# Mutating a nanobody against a YokE-like PH domain

The site on this YokE-like PH domain-containing protein from Sebaldella mixes aromatic rings, charged side chains and the polar backbone of a β-strand. A binder has to cover the greasy patches without leaving the neighboring polar groups short of partners.

Target sequence: MAKITMEVLEETLKKYNIENNYDNFIFGYKLSKLIGFADMQIFGIGKNSIILLPVTALGALENEKPEILKFFDEIEGFELKKGLLSHTLIISFLDGKKLKYKINKFVIPYPWHNESVKRLLDKE

Starting nanobody: EVQLQASGGGLVQAGGSLRLSCAASGSNARIFSSAWYRQSPGKERELVAKSIDDETEYADSVKGRFTISNDAAKNTVDLQMNSLKPEDTAVYYCNAWVNKRSKGSYRVKRVWGQGTQVTVSS

This is the structural model for those sequences.
């Protein structure tokens, strides 16, 4: 099982001809209503978009083109908010739809996640 | 909370110029993407100009006459309007994407300014 490193993320963006304009990458999940599966995603947060890279149950990136959500065209906003047990990412869409993901405070195999959460939630 | 404050509207003769300004208020708020819209009575609101990541787009009716610009140092979005015509008469609204970082929260949100009236007399 291959680790998802920053290099793997960058290679995936290059594979799909996507310019890497994302300063922070965080890992998030939610539980499926039907079978309890986690809907695992890596979120790249950039200047004017969020890129979504789905993660398989085995911990690998999905072999598909990542989805890009542009701030001006598609989303109303997003917020990463510190929580007691885990953090919450909320993405709000122009049509009123919302997506919610749980963001663990620390993910040992993903140092880029830990660094990104610190950068986003620390006031400095 | 982040608010946008629009200014610079008023009455001007046809052929004249106005500069609209829209300033973001609030600690740690930063504008990174913006637009200006306008609405005349009985008409739908229309996009006038937008600026995204150094790319600009203008409505056909204002091309060559209007210029949108961002000033990161002042945290403002400006609309320079030259060669004004009576049909430019409308309420102008600024709109911006703003990020705000605080302890325990990082938020990016679309924010609207209050309208400012521009009236162009013949």
């Amino acid at each position: 099982m291959a680790k998802i490193t920053m290099e793997v993320l960058e290679e995936t963006l290059k594979k799909y001809n996507i310019e890497n304009n994302y300063d922070n990458f965080i890992f998030g999940y939610k539980l499926s209503k039907l079978i309890g599966f986690a809907d695992m995603q890596i979120f790249g947060i950039g200047k004017n978009s969020i890129i979504l890279l789905p993660v398989t149950a085995l911990g690998a990136l999905e072999n598909e083109k990542p989805e890009i959500l542009k701030f001006f065209d598609e989303i109303e906003g997003f917020e990463l908010k510190k929580g007691l047990l885990s953090h919450t990412l909320i993405i709000s869409f122009l049509d009123g739809k919302k997506l919610k993901y749980k963001i663990n405070k620390f993910v040992i195999p993903y140092p880029w996640h830990n660094e990104s959460v610190k950068r986003l939630l620390d006031k400095e | 909370e982040v608010q946008l404050q629009a200014s610079g509207g008023g009455l001007v003769q046809a052929g004249g110029s106005l500069r609209l300004s829209c300033a973001a208020s609030g600690s740690n708020a930063r504008i990174f993407s913006s637009a200006w819209y306008r609405q005349s009575p009985g008409k739908e609101r229309e996009l006038v100009a937008k600026s995204i990541d150094d790319e600009t787009e203008y409505a056909d009716s204002v091309k060559g006459r209007f210029t949108i610009s961002n000033d990161a140092a002042k945290n403002t979005v400006d609309l320079q309007m030259n060669s004004l015509k009576p049909e430019d008469t409308a309420v102008y609204y600024c709109n911006a994407w703003v990020n705000k970082r605080s302890k325990g929260s990082y938020r990016v949100k679309r924010v609207w300014g209050q309208g400012t009236q521009v009236t162009v007399s013949s």

Residues are numbered sequentially along each chain, with no antibody numbering scheme. All structures and binding effects here are predicted by computation, and none is a measurement.

In the starting model, the nanobody's CDR3 runs alongside the target strand from Glu76 to Lys81, pairing backbone to backbone. CDR1 and CDR2 gather around the target's loop residues Lys47, Phe71 and Phe72. Each mutant is made from the running best, initially the starting nanobody, and compared with it.

## 1. Y106V

Y106V scores far below the start and is dropped. In CDR3, Tyr106 rests against the target's Phe78 and Leu120 and forms a backbone hydrogen bond with Leu80. The mutant yields no reliable pose, so its contacts cannot be read. Valine suits a strand but is probably too short to fill the ring's place.

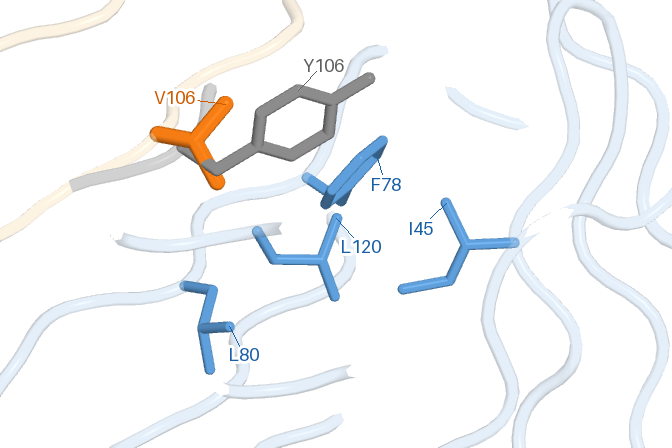
Y106V near Phe78, Leu80 and Leu120, with the old side chain gray, the new one orange and target residues blue. Dashes in these pictures mark polar contacts in a single prediction; the text goes by what most predictions agree on, which may be fewer bonds.

## 2. Y106R

The calculation strongly disfavors Y106R, and the start remains the running best. Again the model cannot place the nanobody with confidence. Arginine has the reach that valine lacks, but would bring a charge to the target's nonpolar Phe78 and Leu120. Together, the two mutants suggest that this spot needs a broad, uncharged side chain.

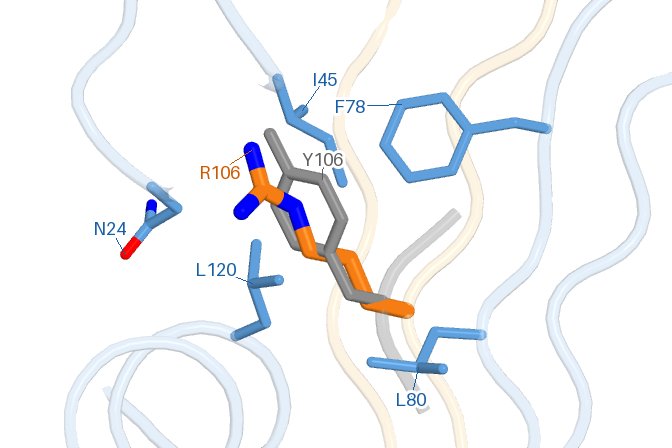
Y106R with the target's Ile45, Phe78, Leu80 and Leu120.

## 3. W97Y

W97Y is predicted to bind more tightly and becomes the running best. Trp97 of CDR3 spreads over the target's Phe71, Phe72 and Ile75 through Gly77. Tyrosine covers less ground, but stays on both phenylalanines and hydrogen-bonds to the Ile75 backbone. That pairing of ring and hydroxyl plausibly outweighs two side effects: the binder's Val108 leaves Phe71, and its Glu55 comes near the target's like-charged Glu19.

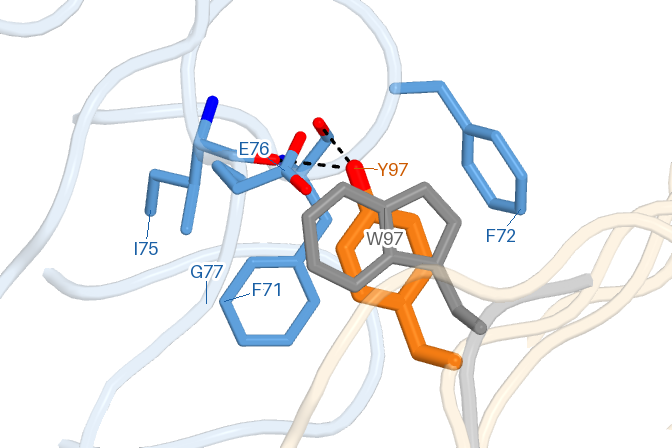
W97Y beside the target's Phe71, Phe72, Ile75, Glu76 and Gly77.

## 4. F32L

F32L is expected to help and is carried forward. Phe32 in CDR1 lies against the target's Lys47 and Phe71, whereas leucine only grazes Lys47. Meanwhile the binder's Val108 regains Phe71, and the close approach of Glu55 to the target's Glu19 disappears. The smaller side chain may let the rest of the interface settle better.

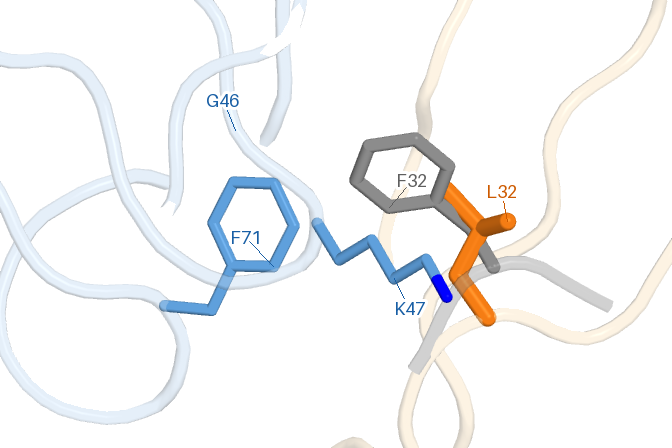
F32L near the target's Gly46, Lys47 and Phe71.

## 5. V108M

V108M scores far below the running best and is discarded. Val108 in CDR3 touches the target's Phe71 and Phe78 and pairs with the Phe78 backbone. Methionine keeps the pairing and Phe71 but loses the packing on Phe78. At the target's Phe72, the binder's Ser33 loses contact and Tyr97 gives up a hydrogen bond to the backbone, though Arg110 gains one. A long, flexible chain seems to fit less well than a compact, branched one.

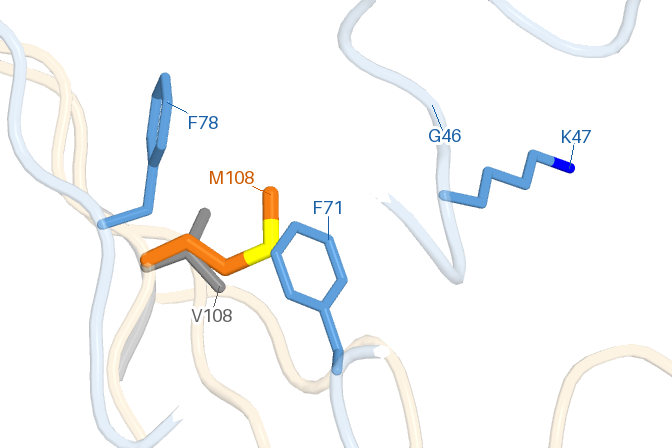
V108M with the target's Gly46, Lys47, Phe71 and Phe78.

## 6. D53G, R107T, K109R and R110N

This combination is favored by the calculation and becomes the running best. In CDR2, Gly53 gives up the aspartate's salt bridge to the target's Lys47 and merely brushes Asn48. In CDR3, Thr107 leans on Glu79 as arginine did. Lys109 hardly reached the target, but Arg109 forms a salt bridge with Glu79 and a hydrogen bond to the Phe78 backbone. Asn110 loses Phe72 while keeping its packing and backbone pairing with Glu76, which the binder's Tyr97 now also touches.

Arginine's guanidinium can serve several acceptors at once, making position 109 a plausible source of the gain, but no mutation here is tested alone.

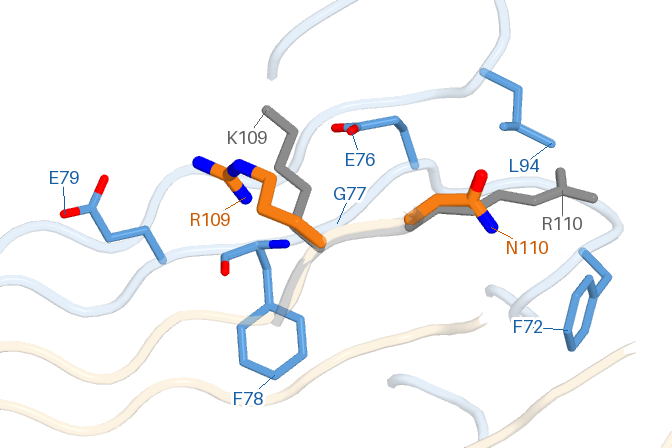
R110N and K109R with the target's Phe72, Glu76, Gly77, Phe78 and Glu79.

## 7. R101F

R101F scores about level with the running best and is not adopted. Arg101 in CDR3 donates hydrogen bonds to the backbone of the target's Arg119, Leu120 and Asp122, at the end of a helix. Phenylalanine instead packs against Leu120 and Lys123, and the binder's Ser105 loses its hydrogen bond to Glu79. The new nonpolar contact may roughly repay the polar losses.

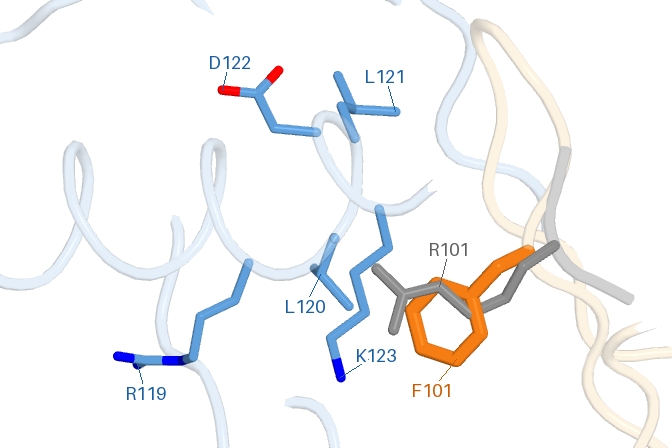
R101F beside target residues Arg119 through Lys123.

## 8. S34A

S34A is predicted to make little difference, so Ser34 stays. Both serine and alanine at this CDR1 position only skim the target's Phe72, suggesting that the hydroxyl adds little to the interface.

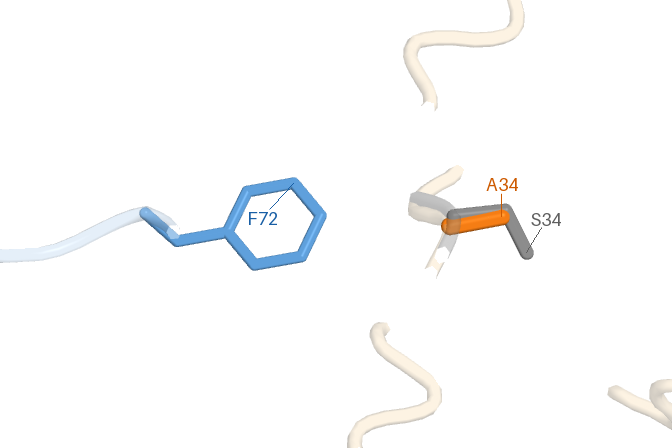
S34A near the target's Phe72.

## 9. S33G

The calculation is indifferent to S33G, which is not kept. Ser33 in CDR1 sits against the target's Phe72, and glycine retains only a faint contact. On the target's Phe71, the binder's Ile52 gains contact as Val108 loses it. These small shifts appear to cancel.

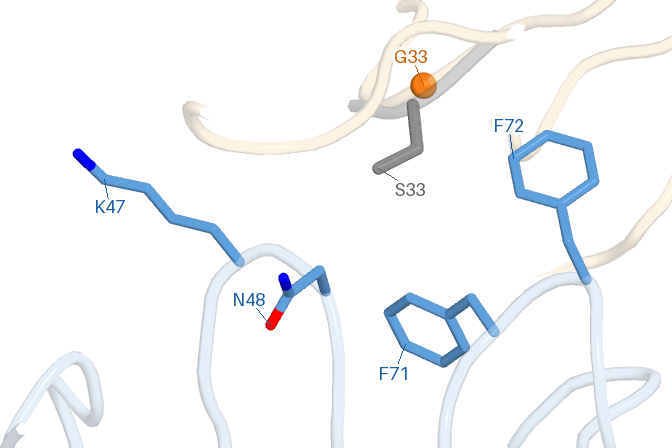
S33G with the target's Lys47, Asn48, Phe71 and Phe72.

## 10. Y97N

Y97N is predicted to bind much more weakly and is dropped. Tyr97 spans the target's Phe71, Phe72, Ile75 and Glu76, hydrogen-bonding to the backbone of Phe72 and Ile75. Asparagine still touches both phenylalanines but loses Ile75, Glu76 and those backbone bonds. It finds a hydrogen bond to Asn48, and the binder's Asn95 reaches Phe72, yet neither compensates. Polarity alone is apparently no substitute for a ring that carries a hydroxyl out to the backbone.

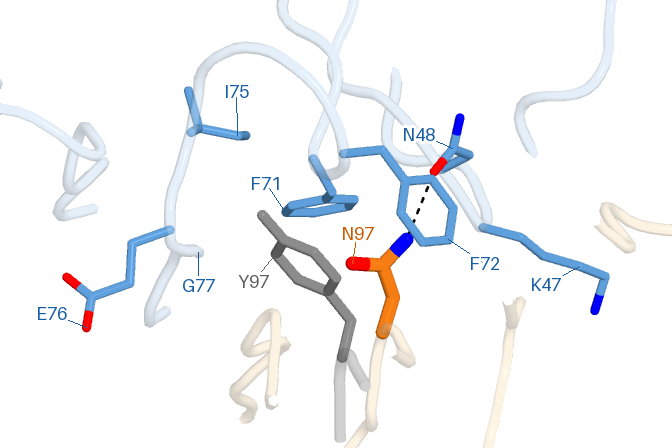
Y97N among the target's Asn48, Phe71, Phe72, Ile75 and Glu76.

## 11. K100R

K100R is expected neither to help nor to hurt, and Lys100 is retained. Neither side chain at this CDR3 position makes lasting contact with the target, and the swap preserves the charge.

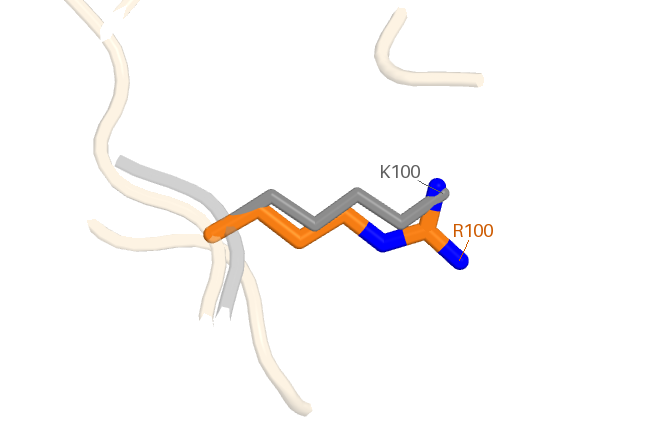
K100R, with no target residue close enough to be drawn.

## 12. I52M

I52M scores much the same as the running best and is set aside. Isoleucine and methionine both lie against the target's Asn48 and Phe72, so this CDR2 position seems to accept either nonpolar shape.

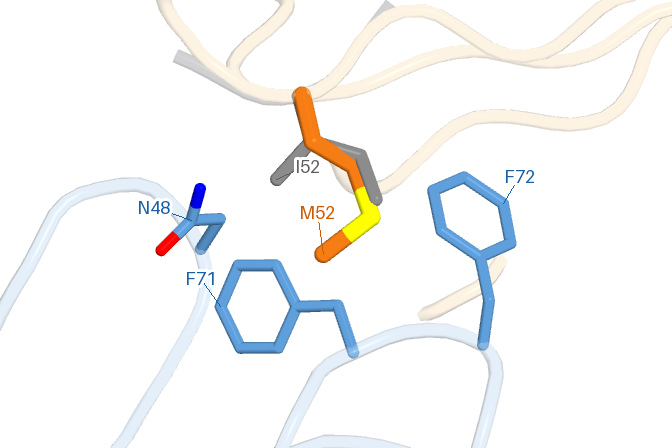
I52M beside the target's Asn48, Phe71 and Phe72.

## 13. V108M

Made again on the updated running best, V108M is expected to hurt, and Val108 stays. This time methionine preserves the packing on the target's Phe71 and Phe78 along with the backbone pairing. Elsewhere, the binder's Tyr97 slips off Glu76 and Ser105 loses its bond to Glu79. Lost packing on Phe78 therefore cannot explain both results. Methionine may instead disturb how CDR3 sits along the strand, though the contacts do not settle this.

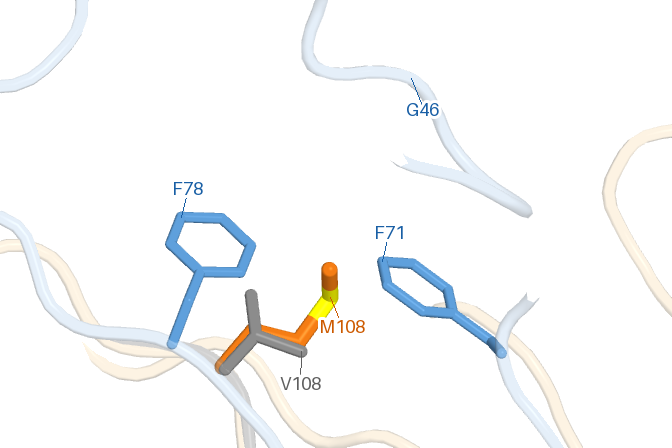
V108M with the target's Gly46, Phe71 and Phe78.

## 14. L32M, S33P, Y97W and T107I

This mutant is strongly disfavored, and none of its mutations is kept. Met32 grazes the target's Lys47 and Phe71 as leucine did, Pro33 adds both to its contact with Phe72, and Ile107 replaces threonine against Glu79. Trp97 extends to Gly77 but lacks tyrosine's hydrogen bonds to the Phe72 and Ile75 backbone. The binder's Gly53 gains a backbone hydrogen bond to Asn48, while Ser105 loses its bond to Glu79 and Val108 leaves Phe71.

Tryptophan has already scored below tyrosine at 97 and may contribute, but proline could also strain CDR1, and the effects cannot be separated.

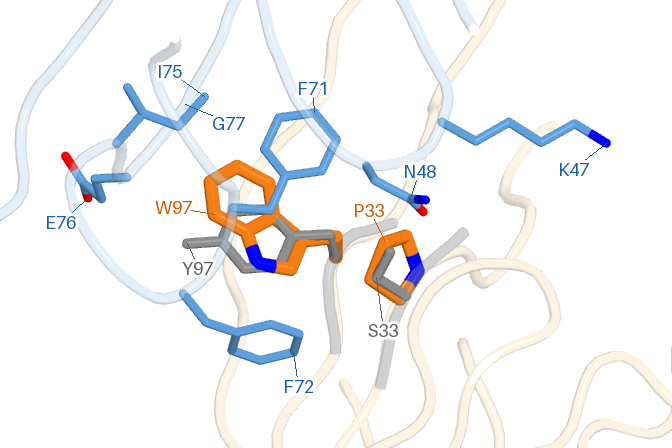
Y97W and S33P with the target's Lys47, Phe71, Phe72, Ile75 and Gly77.

## 15. L32R, S34H, G104D and N110L

Together these mutations leave predicted binding about unchanged and are not carried forward. Arg32 has no stable target contact, and His34 skims Phe72 as serine did. Asp104 and Leu110 keep their backbone bonds to the target's Lys82 and Glu76, respectively, as is reasonable for bonds that use no side-chain atoms.

New contacts join the binder's Ile52 to Phe71, Gly53 to Asn48 and Lys103 to Lys82. Against these, Tyr97 loses Glu76, Ser105 loses its bond to Glu79, and Val108 loses Phe71. The positions look tolerant, although opposing effects could be hidden.

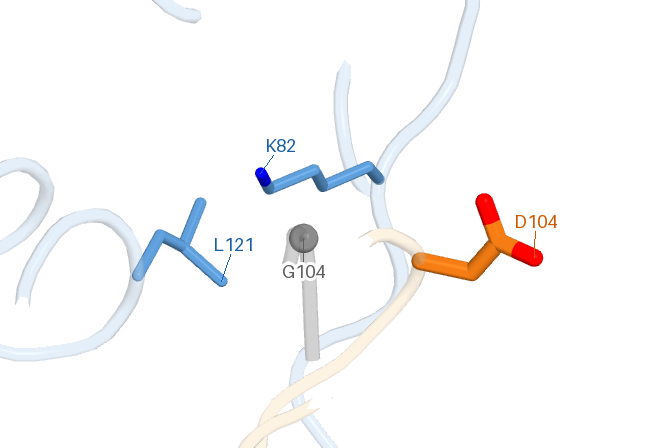
G104D near the target's Lys82 and Leu121.

## 16. S33D

S33D comes out about even in the calculation, so Ser33 remains. Aspartate touches the target's Phe71 as well as Phe72, while the binder's Ser105 loses its bond to Glu79. With glycine also tolerated, position 33 appears to have no special need for serine.

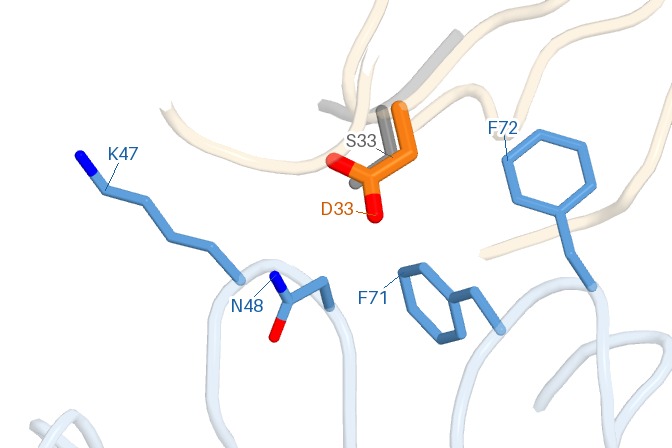
S33D with the target's Lys47, Asn48, Phe71 and Phe72.

## The final design and what the target wants

The best design overall is mutant 6, carrying F32L, D53G, W97Y, R107T, K109R and R110N. It scores far above the start, and its interface is modelled with confidence.

Final nanobody: EVQLQASGGGLVQAGGSLRLSCAASGSNARILSSAWYRQSPGKERELVAKSIGDETEYADSVKGRFTISNDAAKNTVDLQMNSLKPEDTAVYYCNAYVNKRSKGSYTVRNVWGQGTQVTVSS

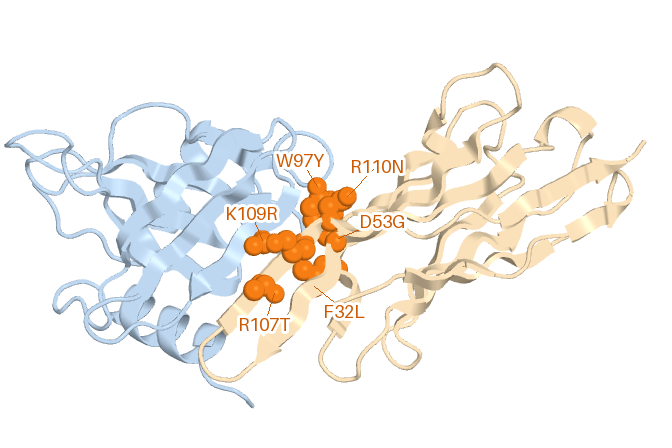
The final complex, with the target pale blue, the binder pale orange and side chains that differ from the start as orange spheres.

The predictions favor a CDR3 that pairs with the target's backbone at Glu76, Phe78, Leu80 and Lys82, supported by well-fitted side chains. Position 106 does best with tyrosine's ring against Phe78 and Leu120, and position 108 with compact valine against Phe71 and Phe78. At 97, tyrosine is preferred, apparently because it both covers Phe71 and Phe72 and hydrogen-bonds to nearby backbone. Arg109 complements the target's Glu79, though its benefit is seen only within a group of mutations.

The binder's Ser33, Ala35, Lys50 and Ile52 surround Phe72, and leucine is favored over phenylalanine at 32. Positions 33, 34, 52, 100 and 101 tolerate the single mutations tried. The calculation argues against valine or arginine at 106, methionine at 108, and asparagine or a return to tryptophan at 97.